Designing a nanobody against a phage tail assembly protein

The site on this phage tail assembly protein poses a problem of mixed chemistry. Its largely helical surface scatters acidic and basic side chains among aromatic and aliphatic ones, so a binder must cover greasy patches while finding partners for the charges beside them.

The target sequence: MTTNTEKKIPTWLTLTDEGVTITLRYPTELNHVKTDKVVMRAPTVRDVRAAGAVSGGDAEKRELQLFSSLTEIPPGDLEGLKVVDYSRVQDGYFRMVEESEL

The starting nanobody: QVQLVESGGGLVQAGGSLRLSCAASGFTSSRYNVHWYRQAPGKEREWVAAIYVPRGITHYADSVKGRFTISRDNAKNTVYLQMNSLKPEDTAVYYCNVYDLDTASGDEEYWGQGTQVTVSS

Structure prediction before any mutation:
Amino acid sequence: MTTNTEKKIPTWLTLTDEGVTITLRYPTELNHVKTDKVVMRAPTVRDVRAAGAVSGGDAEKRELQLFSSLTEIPPGDLEGLKVVDYSRVQDGYFRMVEESEL
Amino acid sequence: QVQLVESGGGLVQAGGSLRLSCAASGFTSSRYNVHWYRQAPGKEREWVAAIYVPRGITHYADSVKGRFTISRDNAKNTVYLQMNSLKPEDTAVYYCNVYDLDTASGDEEYWGQGTQVTVSS
Repeated sequence: MTTNTEKKIPTWLTLTDEGVTITLRYPTELNHVKTDKVVMRAPTVRDVRAAGAVSGGDAEKRELQLFSSLTEIPPGDLEGLKVVDYSRVQDGYFRMVEESEL
Repeated sequence: QVQLVESGGGLVQAGGSLRLSCAASGFTSSRYNVHWYRQAPGKEREWVAAIYVPRGITHYADSVKGRFTISRDNAKNTVYLQMNSLKPEDTAVYYCNVYDLDTASGDEEYWGQGTQVTVSS
């Protein structure tokens, strides 16, 4: 029987001192460069508030703006990711902010 | 072995509603996204909605926003697509897709066989 929770860090996710690096399954043009990795810094309260301020109460827009700020990738480029890769970026963000349990 | 089974499709008049279900078996991940796709005859498959399961965060295609709602029943490992105000343009085979975020490599993606939705005018 398992007596503890096993945490799994997928191979597409690397934890760093300043945030996470997400490896894409499908290399994509981001900032005019075909790229297979997205670097995302840990959010500050200012980052979260700024994304909320420009989103007009739209949670999907808020998330996209926040990820854009944290990755320095334009929102339009993030919308160009394959769905599976956006899913990796999203999960990378939430794993990062949940790391307080480490 | 992971299996995804869609159900709840059928024939409905325009303006009506249907609720699709995607039931997963053999699937043990706690971190995953569920997507609904649809494919009308002669068209490319179109993404419809997504739910990020750990936090319940949802996304919708513009064509269905406000009419469709994706949700999850945590107790049953089942995801739903509530489709309201249906239009003939919603006629398609609807597919459930699971992207497993807890695996390191290999096939991280699973598909159901689809359920037909037909909306008559």

All structures here are generated by a model, and the effects on binding are predictions from assessing those interfaces, with nothing measured. Numbering runs sequentially along each chain, not by an antibody scheme. Residues spelled out in full are the nanobody's, and three-letter names are the target's. Each trial is compared with the baseline, the best design so far.

Trial 1 mutates arginine 55 to asparagine and alanine 104 to tyrosine. The arginine, in CDR2, lies against Phe94 and forms a salt bridge with Glu98, while the CDR3 alanine grazes Thr11. Computed binding goes down sharply. The tyrosine reaches Lys8, but the asparagine only brushes Glu63, and arginine 31 also loses its bridge to Glu98. Asparagine may be too short for this position, though either mutation could be responsible.

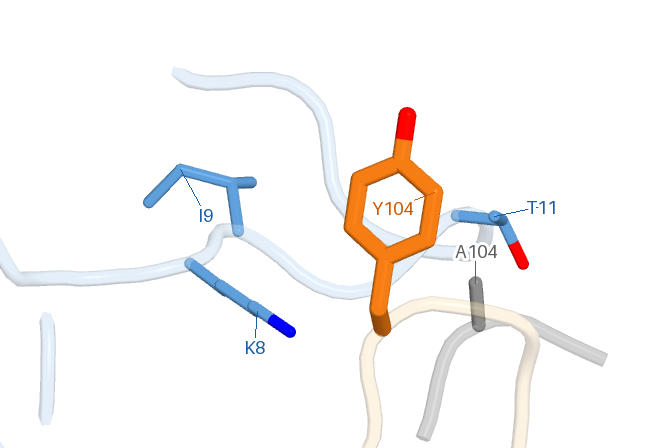
Alanine 104 to tyrosine near Lys8, Ile9 and Thr11, with the old side chain gray, the new one orange and target residues blue. Each close-up shows one of several predicted models, with close polar atoms joined by dashes; the description keeps to bonds found in a majority of the models.

Trial 2 changes arginine 55 to tyrosine, at the same Phe94 and Glu98 contact, and threonine 103 to serine, where CDR3 lightly touches Pro10. The pair is predicted to be helpful and becomes the baseline. The tyrosine packs against Phe94 and Glu98 and hydrogen-bonds to the latter. The serine makes no lasting contact, and glutamate 109 gains a salt bridge with Arg25. A ring with a polar tip plausibly suits an aromatic neighbor beside an acid, but neither mutation is tested alone.

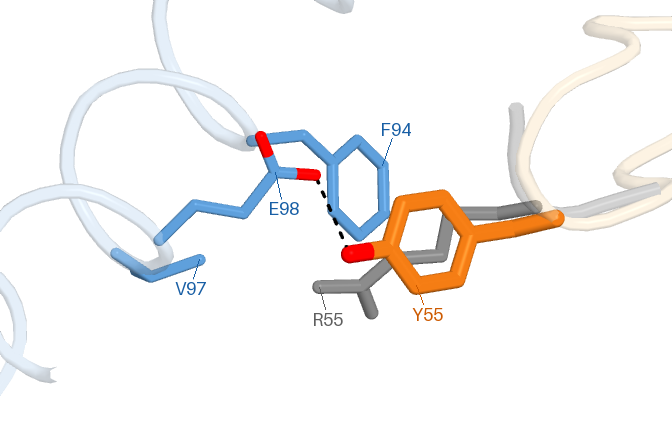
Arginine 55 to tyrosine beside Phe94, Val97 and Glu98.

Trial 3 takes leucine 101 to tyrosine. This CDR3 leucine nestles against Trp12, Ser87 and Asp91, with its backbone hydrogen-bonded to Arg95. The mutation is predicted to be very harmful. No reliable bound arrangement emerges, perhaps because a rigid ring is too bulky here.

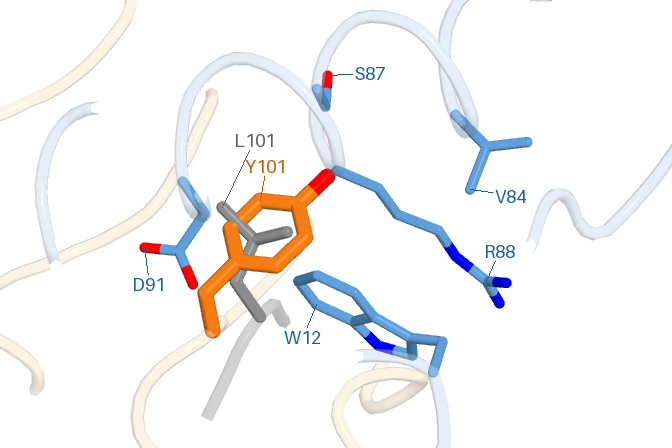
Leucine 101 to tyrosine among Trp12, Val84, Ser87, Arg88 and Asp91.

In trial 4, tyrosine 52 to phenylalanine alters a CDR2 residue that rests on Gln90, Asp91 and Phe94 and hydrogen-bonds to Asp91. Computed binding falls steeply, and the model cannot place the nanobody with confidence. Only a hydroxyl has been removed, which suggests that its bond to Asp91 matters greatly.

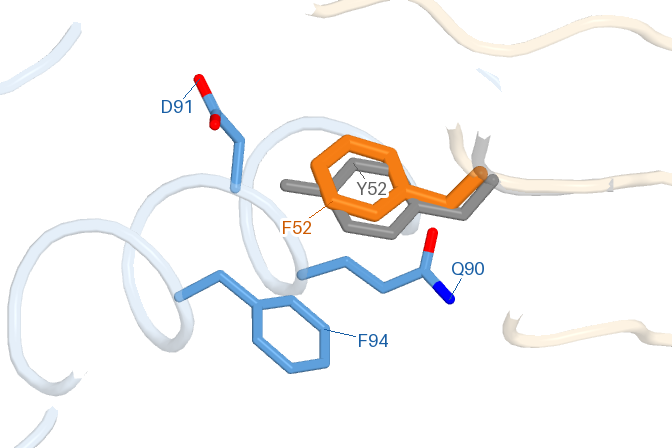
Tyrosine 52 to phenylalanine beside Gln90, Asp91 and Phe94.

Trial 5 combines histidine 59 to tryptophan with aspartate 107 to glutamine. The CDR2 histidine hydrogen-bonds to Glu60 and Glu63 and leans on Glu60 and Tyr86, and the CDR3 aspartate pairs with Arg88. Together they are predicted to be very harmful, leaving the complex uncertain. Crowding near the glutamates or the loss of a charge pair could explain it.

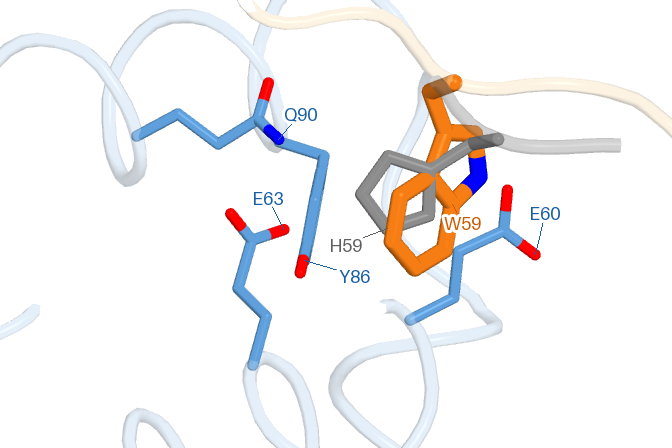
Histidine 59 to tryptophan near Glu60, Glu63, Tyr86 and Gln90.

Trial 6 mutates tyrosine 52 to aspartate and aspartate 107 to threonine, the partners of Asp91 and Arg88 respectively. Computed binding goes far down, with no dependable structure. An acid facing Asp91 would be expected to repel it, and threonine cannot form a salt bridge, so both are suspect.

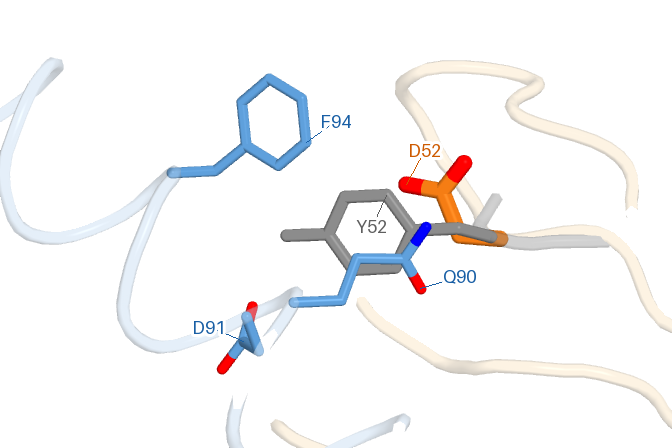
Tyrosine 52 to aspartate, laid onto the baseline pose, with Gln90, Asp91 and Phe94.

Trial 7 pairs histidine 35 to tyrosine, at CDR1's contact with Val83, with histidine 59 to phenylalanine, at the contact with Glu60 and Glu63. A large drop in computed binding follows. The tyrosine keeps Val83 and adds a hydrogen bond to Ser87. The phenylalanine packs against Glu60, Glu63 and Tyr86 but cannot hydrogen-bond to the acids, and the backbone of tyrosine 60 loses its bond to Glu60. Covering carboxylates without satisfying them is a likely cost, although the mutation at 35 may contribute.

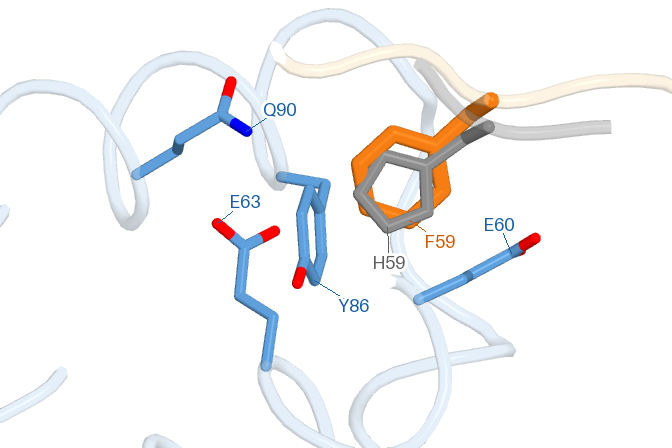
Histidine 59 to phenylalanine near Glu60, Glu63, Tyr86 and Gln90.

Trial 8 makes two CDR3 mutations, tyrosine 99 to phenylalanine and glycine 106 to methionine. The tyrosine lies on Val84 and Ser87 and hydrogen-bonds to Arg88, while the glycine skims Trp12 and Arg88. The combination is predicted to be harmful. The phenylalanine retains only Val84, and the methionine meets Arg25. The missing hydroxyl is a plausible cause, though this pairing cannot prove it.

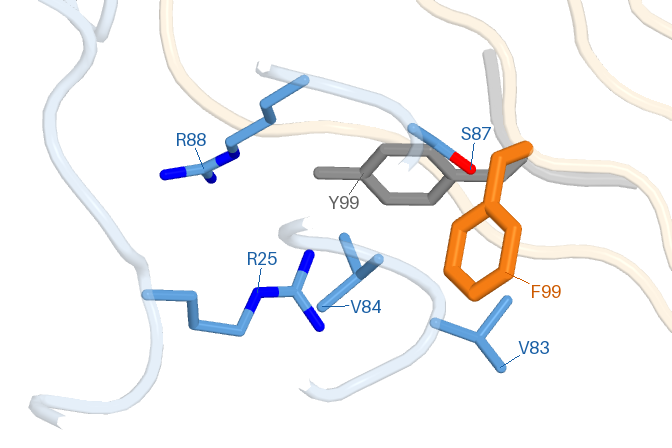
Tyrosine 99 to phenylalanine with Arg25, Val83, Val84, Ser87 and Arg88.

Trial 9 tries arginine 31 to tryptophan and tyrosine 55 to asparagine. The CDR1 arginine bridges Asp91 and Glu98 while lying against the like-charged Arg95, and the tyrosine contacts Phe94 and Glu98. Computed binding goes down heavily, and the nanobody finds no settled position. Both mutations take a partner from Glu98, which may be part of the reason.

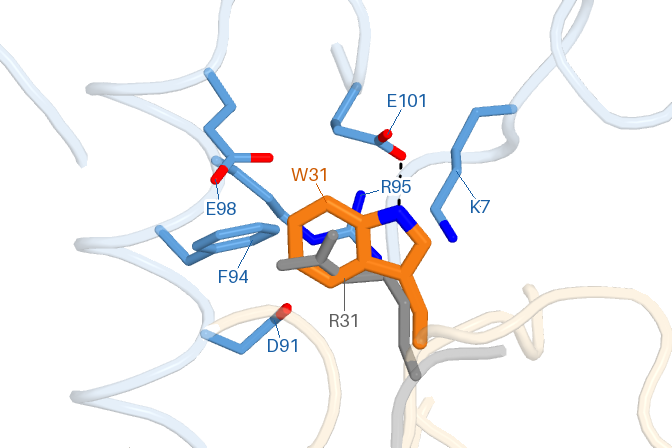
Arginine 31 to tryptophan with Lys7, Asp91, Phe94, Arg95, Glu98 and Glu101.

Trial 10 changes arginine 31 to valine and tyrosine 52 to asparagine, two residues that both bond to Asp91. This is predicted to be very harmful, and the placement is unreliable. Valine has no charge and asparagine has less reach than tyrosine, so Asp91 probably goes unsatisfied.

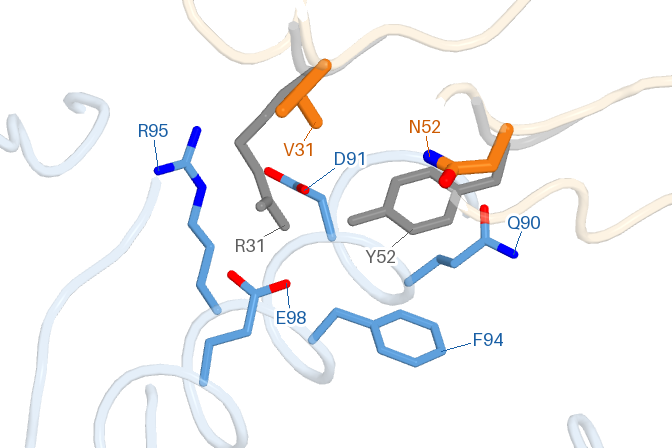
Arginine 31 to valine and tyrosine 52 to asparagine, laid onto the baseline pose, with Gln90, Asp91, Phe94, Arg95 and Glu98.

Trial 11 mutates leucine 101 to phenylalanine, against Trp12, Ser87 and Asp91. Computed binding drops a long way. The ring keeps all of leucine's contacts and new hydrogen bonds appear elsewhere, but tyrosine 52 slips off Gln90 and tyrosine 99 off Ser87. The contacts hardly explain so large a loss, though a bulky ring may displace its neighbors.

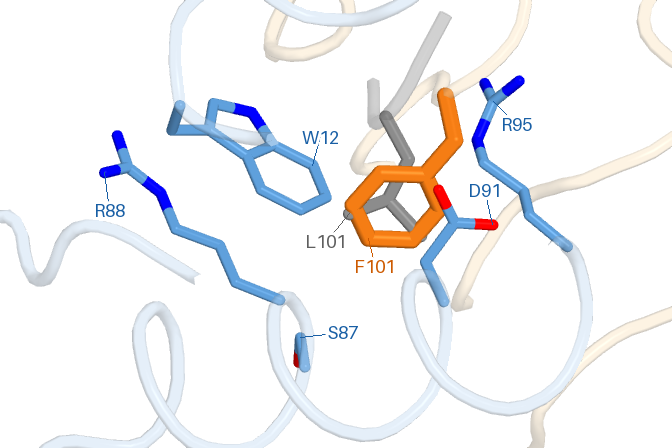
Leucine 101 to phenylalanine among Trp12, Ser87, Arg88, Asp91 and Arg95.

Trial 12 joins asparagine 33 to leucine with isoleucine 57 to leucine. The CDR1 asparagine hydrogen-bonds to Gln90, and the CDR2 isoleucine rests on Phe94. The pair is predicted to be very harmful and gives no trustworthy complex. Either the loss of a polar partner or the altered branching beside Phe94 could be to blame.

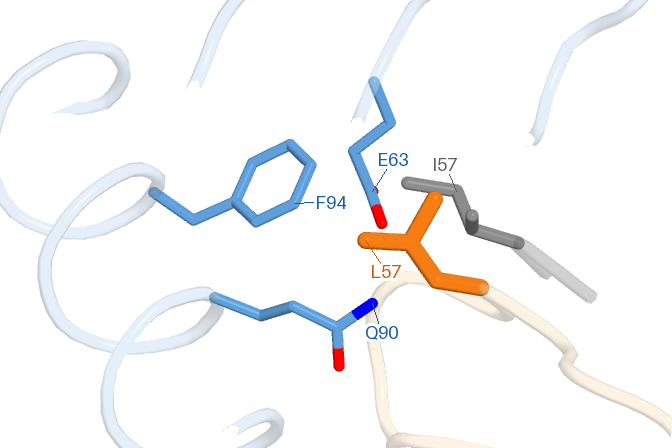
Isoleucine 57 to leucine near Glu63, Gln90 and Phe94.

In trial 13, tyrosine 99 to serine changes the residue spanning Val84, Ser87 and Arg88. Computed binding goes down sharply, with no convincing placement. Serine keeps a hydroxyl, but presumably needs the ring to cover Val84 and carry that hydroxyl out to Arg88.

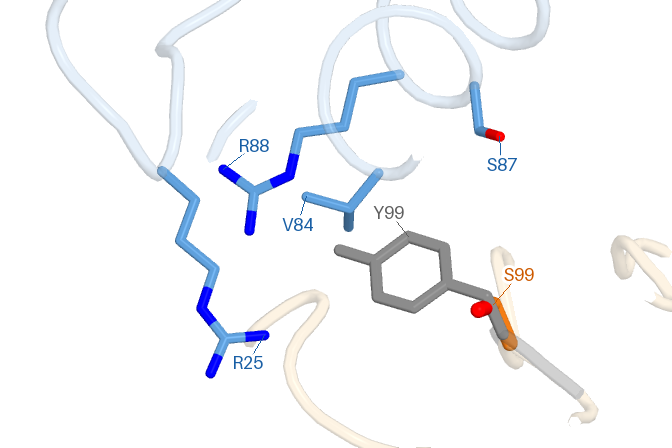
Tyrosine 99 to serine with Arg25, Val84, Ser87 and Arg88.

Trial 14 mutates tyrosine 55 to glutamate and tyrosine 99 to aspartate, which pack on Phe94 and Val84 respectively. The result is predicted to be very harmful, and the bound structure is unclear. Both rings are gone, and the new glutamate would face the like-charged Glu98. Any attraction between the aspartate and Arg88 apparently fails to compensate.

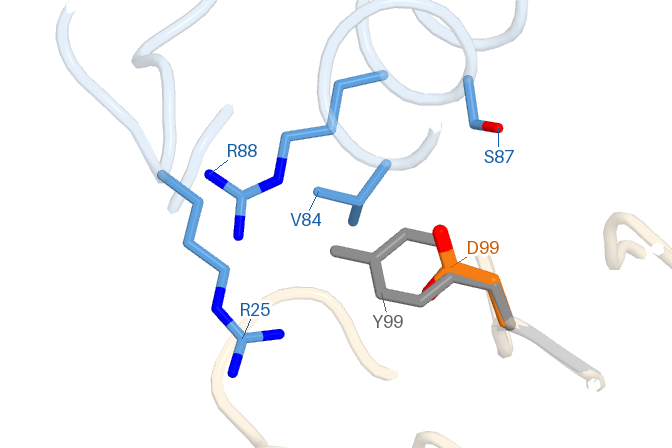
Tyrosine 99 to aspartate, laid onto the baseline pose, with Arg25, Val84, Ser87 and Arg88.

Trial 15 takes serine 105 to aspartate, where the CDR3 backbone hydrogen-bonds to Thr11. The mutation is predicted to be harmless but brings no clear gain, so it is not kept. The aspartate just brushes Thr11, and asparagine 33 gains a bond to Ser87. This side chain seems to matter little.

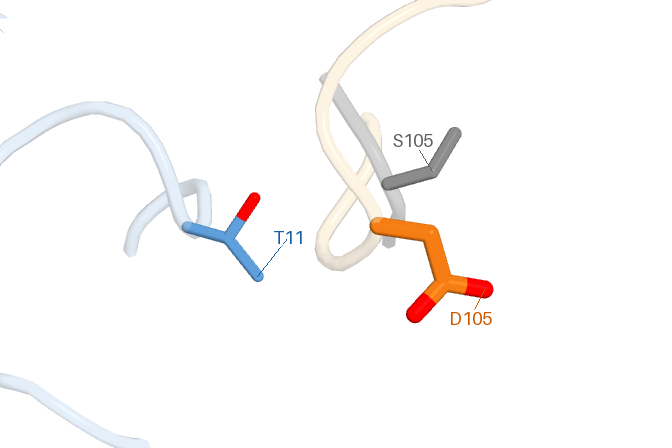
Serine 105 to aspartate beside Thr11.

Trial 16 combines arginine 31 to glycine with tyrosine 55 to histidine, both partners of Glu98. Computed binding falls far, and no confident structure results. Glycine cannot replace the salt bridges and histidine may fall short of Glu98, but their effects cannot be separated.

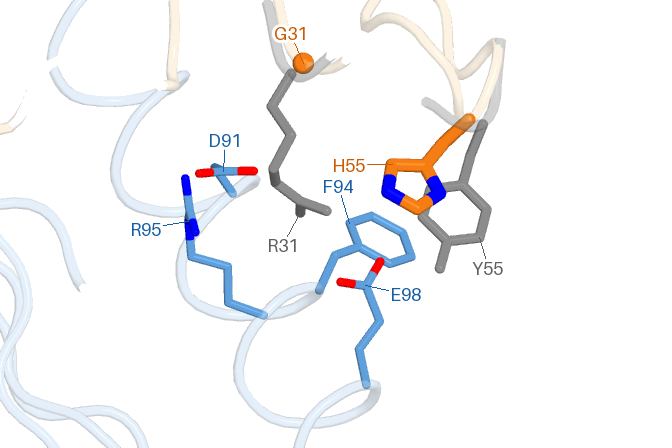
Tyrosine 55 to histidine and arginine 31 to glycine, laid onto the baseline pose, with Asp91, Phe94, Arg95 and Glu98.

Trial 17 tests arginine 31 to alanine alone, at the position between Asp91, Arg95 and Glu98. It is predicted to be very harmful, leaving the nanobody without a clear placement. The arginine's salt bridges appear to outweigh any repulsion from Arg95.

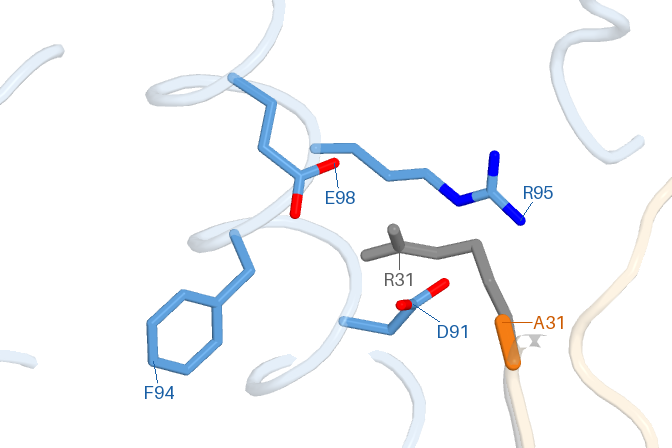
Arginine 31 to alanine, laid onto the baseline pose, with Asp91, Phe94, Arg95 and Glu98.

Trial 18 changes leucine 101 to methionine, again facing Trp12, Ser87 and Asp91. Computed binding goes up, and this becomes the baseline. Methionine keeps leucine's contacts. Histidine 35 gains a hydrogen bond to Ser87 and the backbone of glycine 106 gains one to Trp12, while aspartate 102 loses its salt bridge with Arg95. A slender, flexible chain probably fits where the two rigid rings do not.

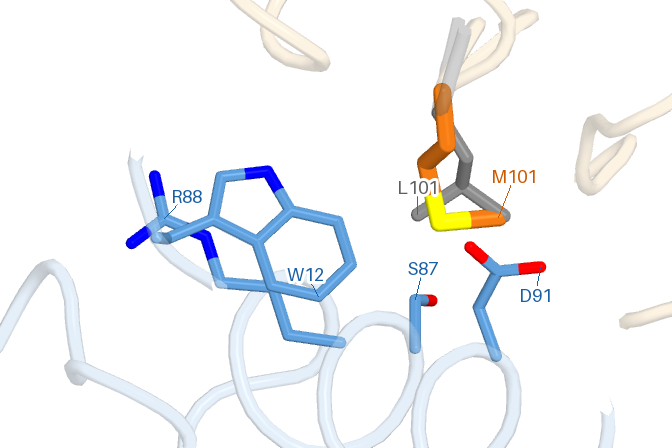
Leucine 101 to methionine among Trp12, Ser87, Arg88 and Asp91.

Trial 19 mutates arginine 31 to proline and glycine 106 to phenylalanine, residues that bond to the Asp91 and Glu98 pair and to Trp12 respectively. Computed binding goes down steeply, with no reliable complex. Losing the arginine could suffice, judging by trial 17, so little can be said about the phenylalanine.

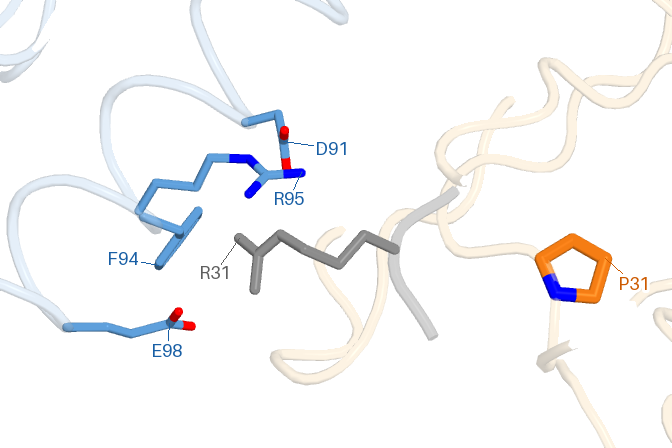
Arginine 31 to proline, laid onto the baseline pose, with Asp91, Phe94, Arg95 and Glu98.

The best design is that of trial 18, carrying arginine 55 to tyrosine, threonine 103 to serine and leucine 101 to methionine. It is predicted to bind far better than the start, although its modelled interface is only moderately confident.

Its sequence: QVQLVESGGGLVQAGGSLRLSCAASGFTSSRYNVHWYRQAPGKEREWVAAIYVPYGITHYADSVKGRFTISRDNAKNTVYLQMNSLKPEDTAVYYCNVYDMDSASGDEEYWGQGTQVTVSS

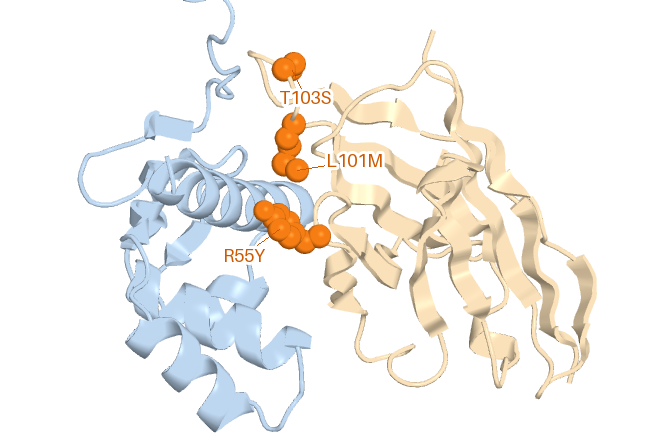
The whole final complex, with the target pale blue, the nanobody pale orange and side chains that differ from the start as orange spheres.

The predictions favor a binder that covers the helix from Val83 to Glu98 while satisfying its charges. The firmest evidence, from single mutations, supports arginine 31 bridging Asp91 and Glu98, tyrosine 52 offering its hydroxyl to Asp91, tyrosine 99 reaching across Val84 to Arg88, and a flexible, nonaromatic hydrophobe at 101 beside Trp12, preferably methionine. Paired mutations give weaker support to tyrosine 55 on Phe94 and Glu98, histidine 59 bonding to Glu60 and Glu63, asparagine 33 at Gln90, isoleucine 57 on Phe94 and aspartate 107 near Arg88. Position 105 looks tolerant. The predictions argue against putting rings at 101, removing the arginine at 31, shortening the interface tyrosines or stripping their hydroxyls, and probably against facing the target's acids with acidic or purely nonpolar groups.